A helical minibinder against a YqgF/RNase H-like domain

The binder covered a largely nonpolar patch formed by two target helices, bordered by a short strand and by loops, with charged side chains around its rim. The target was a YqgF/RNase H-like domain-containing protein from Petrosaviidae, possibly a single domain of it. All structures and outcomes here came from computation, and none was measured in a laboratory.

Target sequence: MKVIEPVELFQKLCSSGAVQKGRLLGLDVGQRYVGLAVSDVANRIASPGSVLVRKKTNIDIMAKVFQKLISQHSLVGFVVGYPFCLWGQSSVEAVQVRLFMEDLRNTGRLNGLTYTYWDENYTSKCVEALLEPLDLNPVKSKTIKDKFAAVGILQGYLDNMNRKLKSGNLARE

Starting binder, 63 residues: MSRAEQLRKKYEELKPELKKYRDLGKAADDAQEKAETEEEYRKGAEIFREAFNKLVELSKKLQ

Predicted complex (target, then binder):
């Protein structure tokens, strides 16, 4: 698994350039849940995917789920939400995201996968925080905040990259 | 009135709208799971995005 710059990941989609474009998976990595989003075939619109339960003992199972998703959706890479912070490069939230990606790498199941970190001014995490106190009702409503966050991460990335592509400012990093 | 009390009051005022758009997104997500056509799936994705954008707008009112 290899971390690359946001522009470099999107350029891989452009250089494949043909009728069939690869797609992207957005990840909202929480301590207990990982929210997923998938791009459409044109890489313009993010849709909510599933929400995975994160446990100390299930990283290999999660890696297998990601292998299946890569095959099913022809994924080129992952866009991983990352909480950048003005005072520090590493918060507790950022560290746990990096640990998750390292645990996935250590499974050996996702060799050759490329991914990038993305943060659009913490917007997805702000929405998640707003929804957290609203509903103490059944399990499925508790995971919708994770789906919103994952869609927000991926959609923000897609909007930014497509804007750069249209303006001719898509430059290699 | 403290800043904490002012923020709590603003949150309670926005709570119905927060619930509205959370529920709109949940309905769009459920519709996408049941979609049988590409058009149904795409419409669900668009509605989900609209709900997200409204939640972002509401989050800015609490800054």
């Amino acid at each position: 698994m290899k971390v690359i710059e946001p522009v470099e990941l999107f350029q891989k989609l452009c250089s494949s350039g043909a009728v069939q474009k690869g797609r992207l998976l957005g990840l909202d990595v929480g301590q207990r849940y990982v929210g997923l989003a998938v791009s459409d075939v044109a890489n313009r619109i993010a849709s909510p995917g599933s929400v995975l339960v994160r446990k100390k003992t299930n990283i290999d199972i999660m890696a297998k789920v990601f292998q299946k998703l890569i095959s099913q959706h022809s994924l080129v890479g992952f866009v991983v939400g990352y909480p950048f912070c003005l005072w520090g490069q590493s918060s507790v939230e950022a560290v746990q995201v990096r640990l998750f990606m390292e645990d996935l790498r250590n499974t050996g199941r996702l060799n050759g996968l490329t991914y990038t970190y993305w943060d659009e001014n913490y917007t997805s995490k702000c929405v998640e925080a707003l929804l957290e106190p609203l509903d103490l009702n059944p399990v499925k409503s508790k995971t919708i905040k994770d789906k919103f966050a994952a869609v927000g991460i991926l959609q923000g990335y897609l909007d930014n990259m497509n804007r750069k592509l249209k303006s001719g400012n898509l430059a290699r990093e | 009135m403290s800043r904490a009390e002012q923020l709590r009051k603003k949150y309670e005022e926005l709570k119905p709208e927060l619930k509205k758009y959370r529920d709109l997104g949940k309905a769009a997500d459920d519709a996408q799971e049941k979609a049988e056509t590409e058009e149904e799936y795409r419409k669900g994705a668009e509605i989900f995005r609209e709900a997200f954008n409204k939640l972002v707008e509401l989050s800015k009112k609490l800054q």

From the binder's second helix, Phe48, Phe52 and Leu55 gathered around target Phe148. From its first helix, Tyr11 and Leu18 lay against target Leu130, while Asp29 and Glu33 formed salt bridges with target Lys147. Each candidate carried one or more binder substitutions made on the running best, which at the outset was the starting design.

Relative to the running best, K26L+L55F was predicted to bind far worse. Binder Lys26, in the first helix, had rested on target Ile144, and binder Leu55 had nestled among target Val127, Leu131 and Phe148. The candidate had no reliable modelled placement, so its new contacts could not be read. A rigid ring may have crowded the space around position 55, but this pair could not separate the two substitutions.

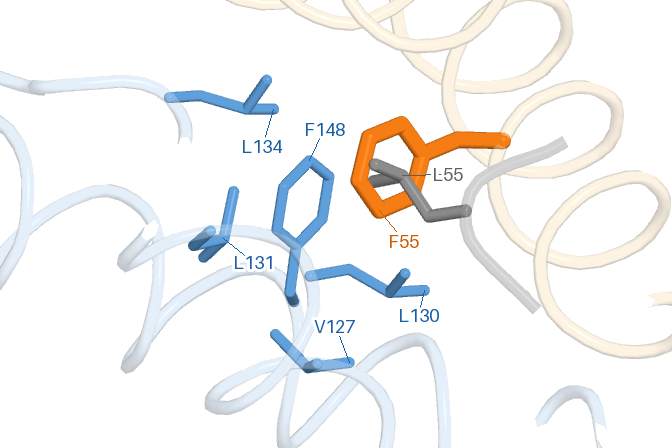
L55F near target Val127, Leu131 and Phe148, with the old side chain gray, the new one orange and target residues blue. These views use one predicted model apiece and draw its polar contacts as dashes; the text counts only contacts that most of the models share.

For the binder carrying L55M, the computed association with the target was strongly disfavored relative to the running best. Methionine is about as large as leucine and also nonpolar, yet the fit against target Val127, Leu131 and Phe148 gave way to an uncertain pose. This suggested that the site depended on leucine's compact, branched shape as well as its hydrophobicity.

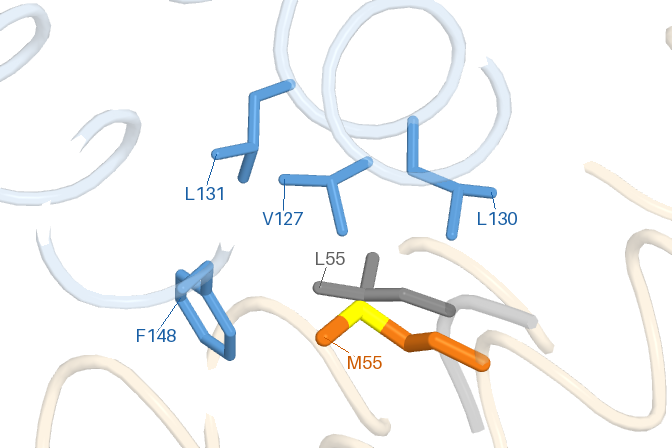
L55M with target Val127, Leu130, Leu131 and Phe148.

The prediction for Y11V+F48Y placed it far below the running best. Binder Tyr11 had hydrogen-bonded to the backbone of target Leu130 and lain against Leu130, Pro133 and Leu134. Binder Phe48 had been surrounded by target Pro48, Ile144, Lys147, Phe148 and Val151. Valine cannot make that hydrogen bond, and tyrosine brings a hydroxyl into mostly nonpolar surroundings. Either could explain why no dependable complex emerged.

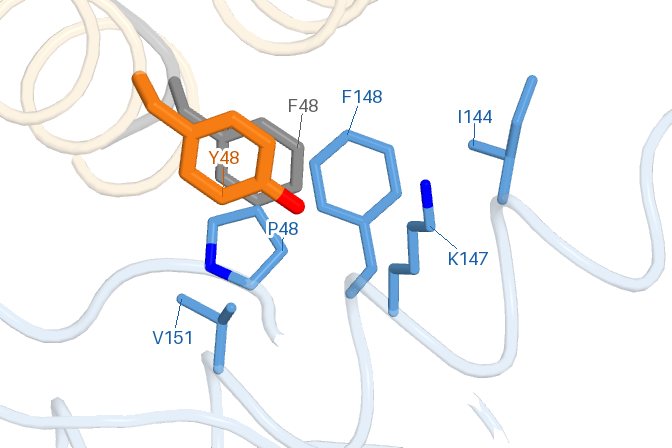
F48Y among target Pro48, Ile144, Lys147, Phe148 and Val151.

With R22Y+A45R engineered into the binder, the target was expected to find it a much looser partner. Binder Arg22 had stretched across target Leu131 and Ile144, and binder Ala45, in the second helix, had only grazed target Ile45, Ala46 and Ser47. The docking became uncertain. Tyrosine may have been too stiff to follow the arginine's path, or the new arginine too long for the space beside the strand.

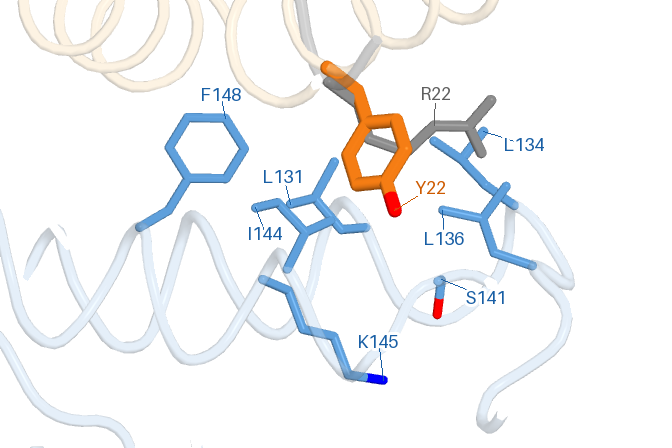
R22Y with target residues including Leu131, Leu134, Ser141 and Ile144.

Against the target, the F48L variant performed far worse in the modelling than the running best. Leucine kept binder position 48 nonpolar but gave up the broad ring that had spanned from target Pro48 to Ile144, Phe148 and Val151. No trustworthy pose remained, and the likely reason was that a smaller side chain left this hollow underfilled.

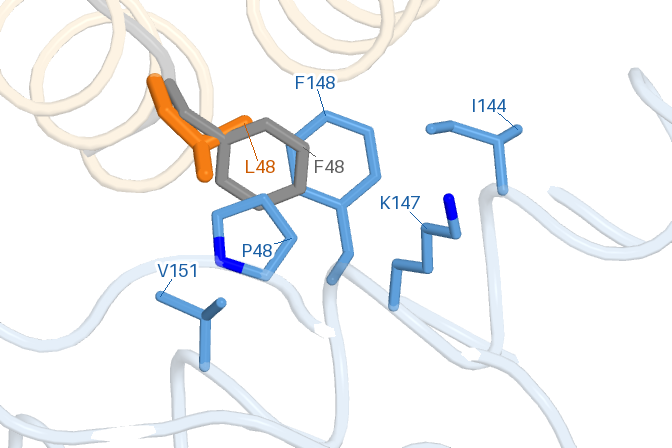
F48L laid onto the earlier design's pose, with target Pro48, Ile144, Phe148 and Val151.

When Y21F was put into the binder, predicted affinity fell sharply. Binder Tyr21, in the first helix, had only brushed target Phe148, yet removing its hydroxyl left the complex without a convincing arrangement. The contacts did not explain a loss of this size.

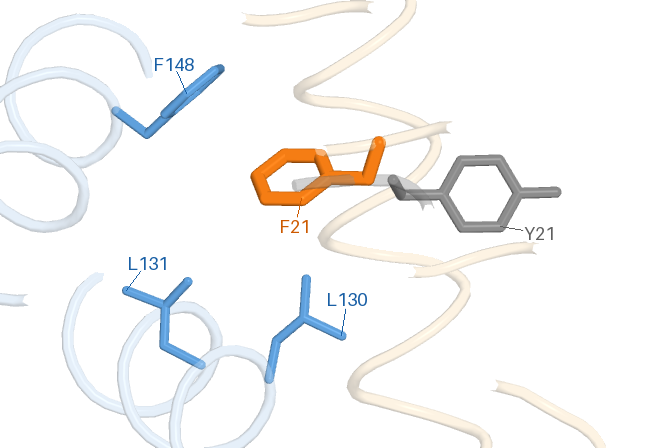
Y21F near target Leu130, Leu131 and Phe148.

Relative to the running best, Q32L+K34F was predicted to bind better. Binder Gln32, late in the first helix, had hydrogen-bonded to target Ser47 and leaned on Pro48. Leucine gave up the hydrogen bond but stayed on the proline, whose nonpolar ring is a natural partner for it. Binder position 34 made no lasting contact as either lysine or phenylalanine. Elsewhere, binder Asp29 gained contact with target Ile144, and binder Tyr41 lost contact with target Ser47. Neither substitution could be credited alone, and both were carried forward in the new running best.

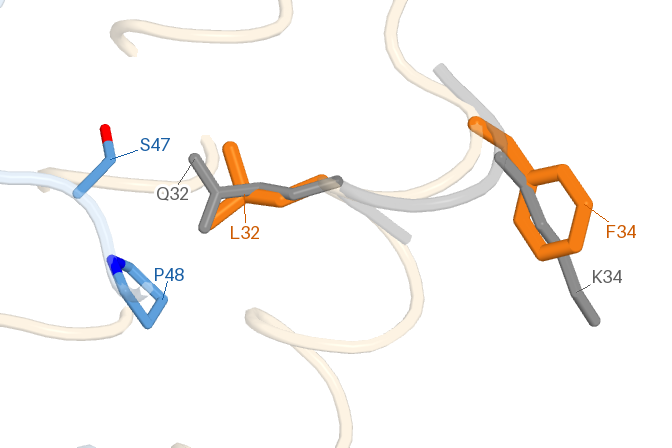
Q32L+K34F, with target Ser47 and Pro48.

For the binder carrying G25L+S59D, the modelled association was heavily disfavored relative to the running best. Binder Gly25, in the first helix, had sat just within reach of target Ile144 and Phe148, and binder Ser59, late in the second, had skimmed target Cys126 and Leu130. The candidate could not be placed with any certainty. Leucine may have wedged the helices away from the target, or aspartate may have put a charge too near a nonpolar surface.

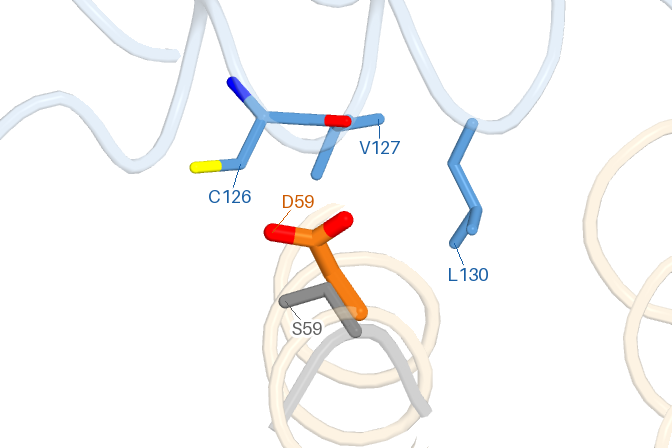
S59D laid onto the earlier design's pose, beside target Cys126, Val127 and Leu130.

The prediction for Y11D+F48V put it far below the running best, again without a reliable complex. Aspartate replaced the ring that had covered target Leu130, Pro133 and Leu134 with a short, charged group. Valine offered even less bulk than leucine to the hollow beside target Phe148. The loss with F48L suggested that F48V could have been enough, leaving the cost of Y11D unresolved.

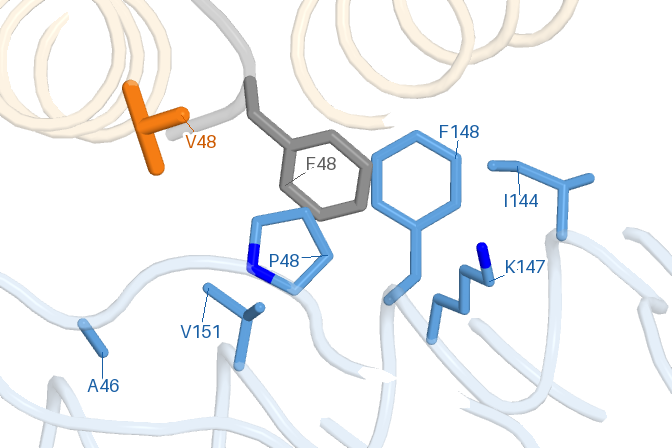
F48V laid onto the earlier design's pose, with target Pro48, Ile144, Phe148 and Val151.

With L18Y+F52W built in, the target was expected to find the binder a far looser partner. Binder Leu18 had rested on target Leu130, and binder Phe52 had fitted between target Ser124, Val127, Phe148 and Gly152. Both substitutions enlarged a side chain already in contact, and the pose became doubtful. Crowding was a plausible cause, though it could not be assigned to either site.

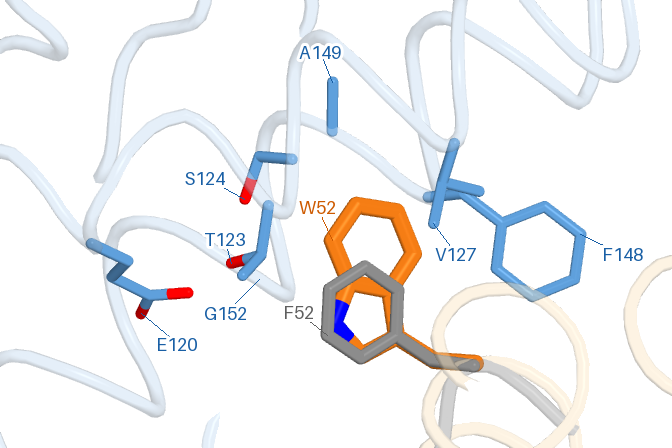
F52W laid onto the earlier design's pose, near target Ser124, Val127, Phe148 and Gly152.

Against the target, the R42E+L55K variant was computed to perform far worse than the running best. Binder Arg42, early in the second helix, had lain against target Ile45, and glutamate shortened it and reversed its charge. Lysine brought a charge to where binder Leu55 had met target Val127, Leu131 and Phe148. No dependable pose was found. Since even methionine had been poorly tolerated there, L55K was the likelier cause.

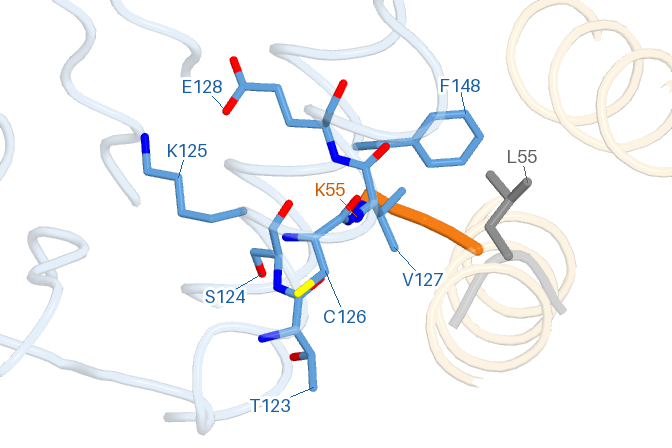
L55K laid onto the earlier design's pose, with target residues including Val127 and Phe148.

When K26L was put into the binder alone, predicted affinity rose. Binder Lys26 had touched target Ile144, whereas leucine also reached Pro138, Lys140 and Ser141. It probably helped both by adding nonpolar contact and by removing a positive charge near target Lys140. Binder Lys19 and Arg22 gained salt bridges to target Asp135, and Arg22 moved a backbone hydrogen bond from target Leu134 to Asp135. Binder Asp29 lost contact with target Pro48 and Ile144.

K26L joined Q32L+K34F in the running best. The result also pointed to L55F as the trouble in K26L+L55F, although that pair had been made on the starting design.

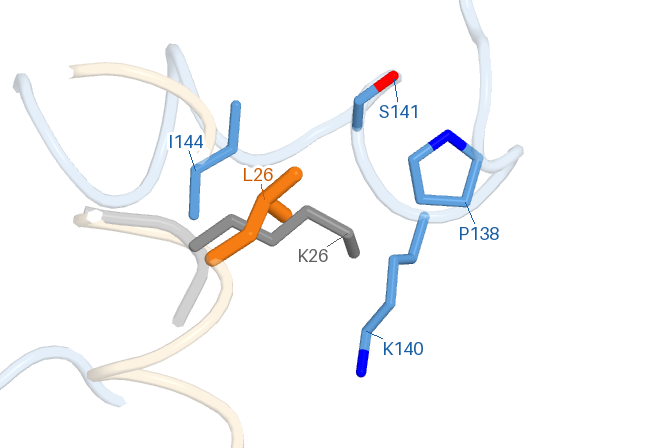
K26L with target Pro138, Lys140, Ser141 and Ile144.

Relative to the running best, G25I was predicted to bind far worse. Isoleucine pressed against target Ile144 and Phe148, which glycine had scarcely reached. Binder Arg22 picked up contacts with target Leu134 and Leu136, and binder Arg49 with target Ile45, but the salt bridges and backbone hydrogen bond to target Asp135 all disappeared. Added bulk at position 25 seemed to disturb the seating of the first helix, which would also fit the result for G25L+S59D.

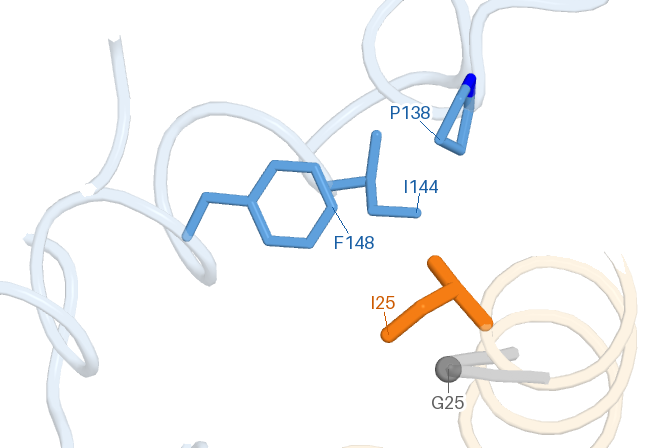
G25I with target Pro138, Ile144 and Phe148.

For the binder carrying S59F, the computed association was about on par with the running best. Binder Ser59 had touched target Leu130, and phenylalanine lay on Cys126 instead. This edge of the interface apparently had room for a ring, but one contact merely replaced another, and the substitution was not kept.

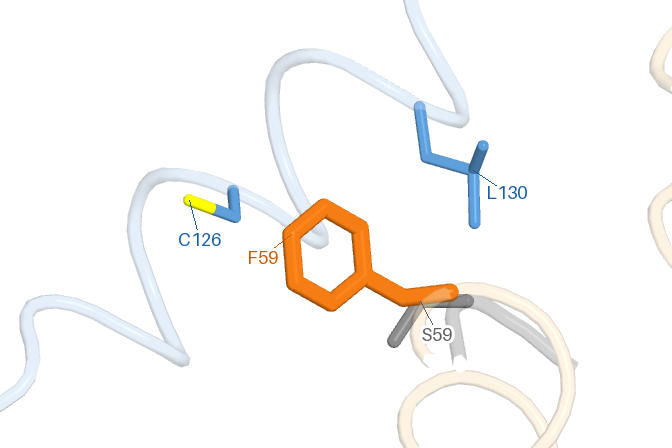
S59F beside target Cys126 and Leu130.

The prediction for D30K placed it roughly level with the running best. Binder Asp30, in the first helix, had formed a salt bridge with target Lys140, whereas lysine found no stable partner. Binder Glu33 took up a bridge to Lys140, which may have offset the charge reversal. Asp30 was retained.

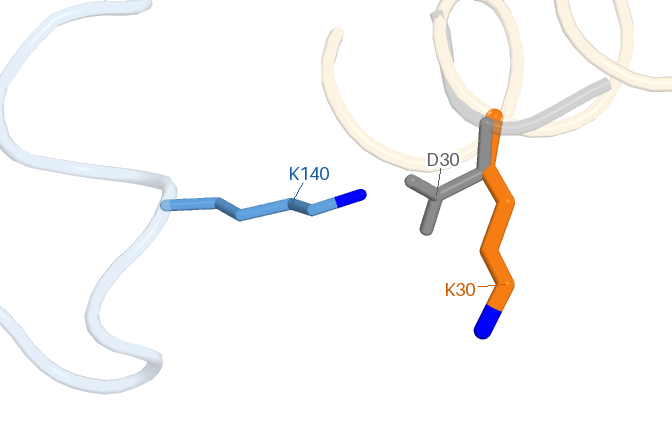
D30K near target Lys140.

With A45D engineered into the binder, the target was expected to find it a looser partner. Where alanine had grazed the target, aspartate touched Ile45 and hydrogen-bonded to Ser47, and binder Glu33 gained a salt bridge to target Lys140. However, binder Lys19 and Arg22 lost their bridges to target Asp135, and Arg22 lost its hydrogen bond to the backbone of target Asn137. Those losses, perhaps with the cost of partly burying a charge, appeared to outweigh the gains.

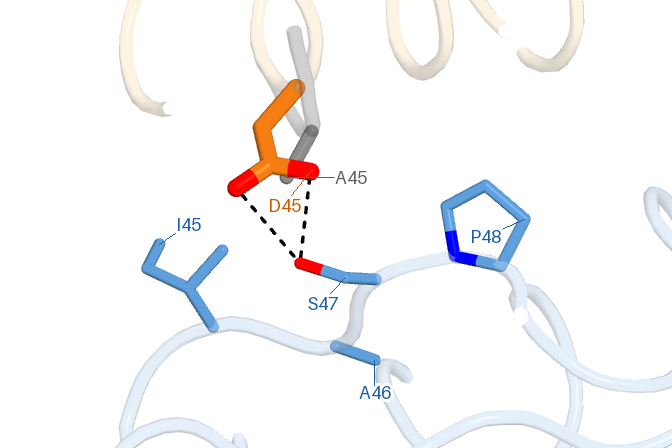
A45D with target Ile45, Ala46, Ser47 and Pro48.

The best design overall carried K26L+Q32L+K34F. It was predicted to bind better than the starting design, and its interface was modelled with confidence.

Final binder: MSRAEQLRKKYEELKPELKKYRDLGLAADDALEFAETEEEYRKGAEIFREAFNKLVELSKKLQ

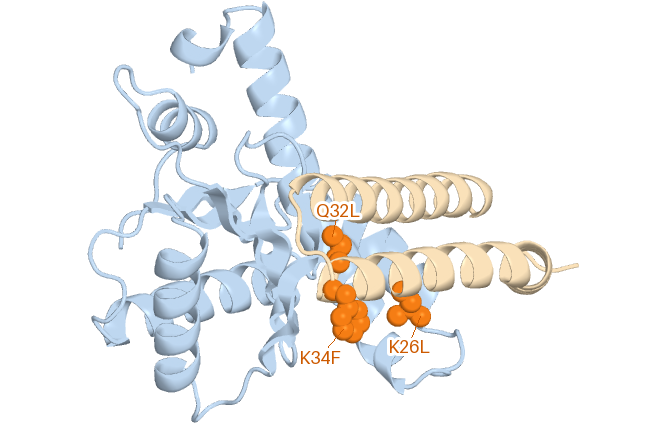
The final complex, with the target pale blue, the binder pale orange and the side chains that differ from the start as orange spheres.

The predictions favored a closely fitted nonpolar core around target Phe148, with phenylalanine at binder position 48 and leucine at 55, where even conservative replacements were costly. Binder Phe52 belonged to that core, and Tyr11 and Leu18 covered target Leu130, though these were only changed in pairs. Binder Tyr21 was also preferred, for reasons that remained unclear.

Toward the rim, the predictions favored leucine at binder position 26 against target Pro138 and Ile144, and Leu32 on target Pro48 in combination with Phe34. Binder Lys19 and Arg22 supplied positive charges for target Asp135, and both candidates that lost those bridges while staying docked fared worse. Binder Asp29 paired with target Lys147, while position 30 tolerated lysine and position 59 phenylalanine. The changes to avoid were reshaping or charging the core, adding bulk at binder Gly25, and replacing binder Ala45 with a charged side chain.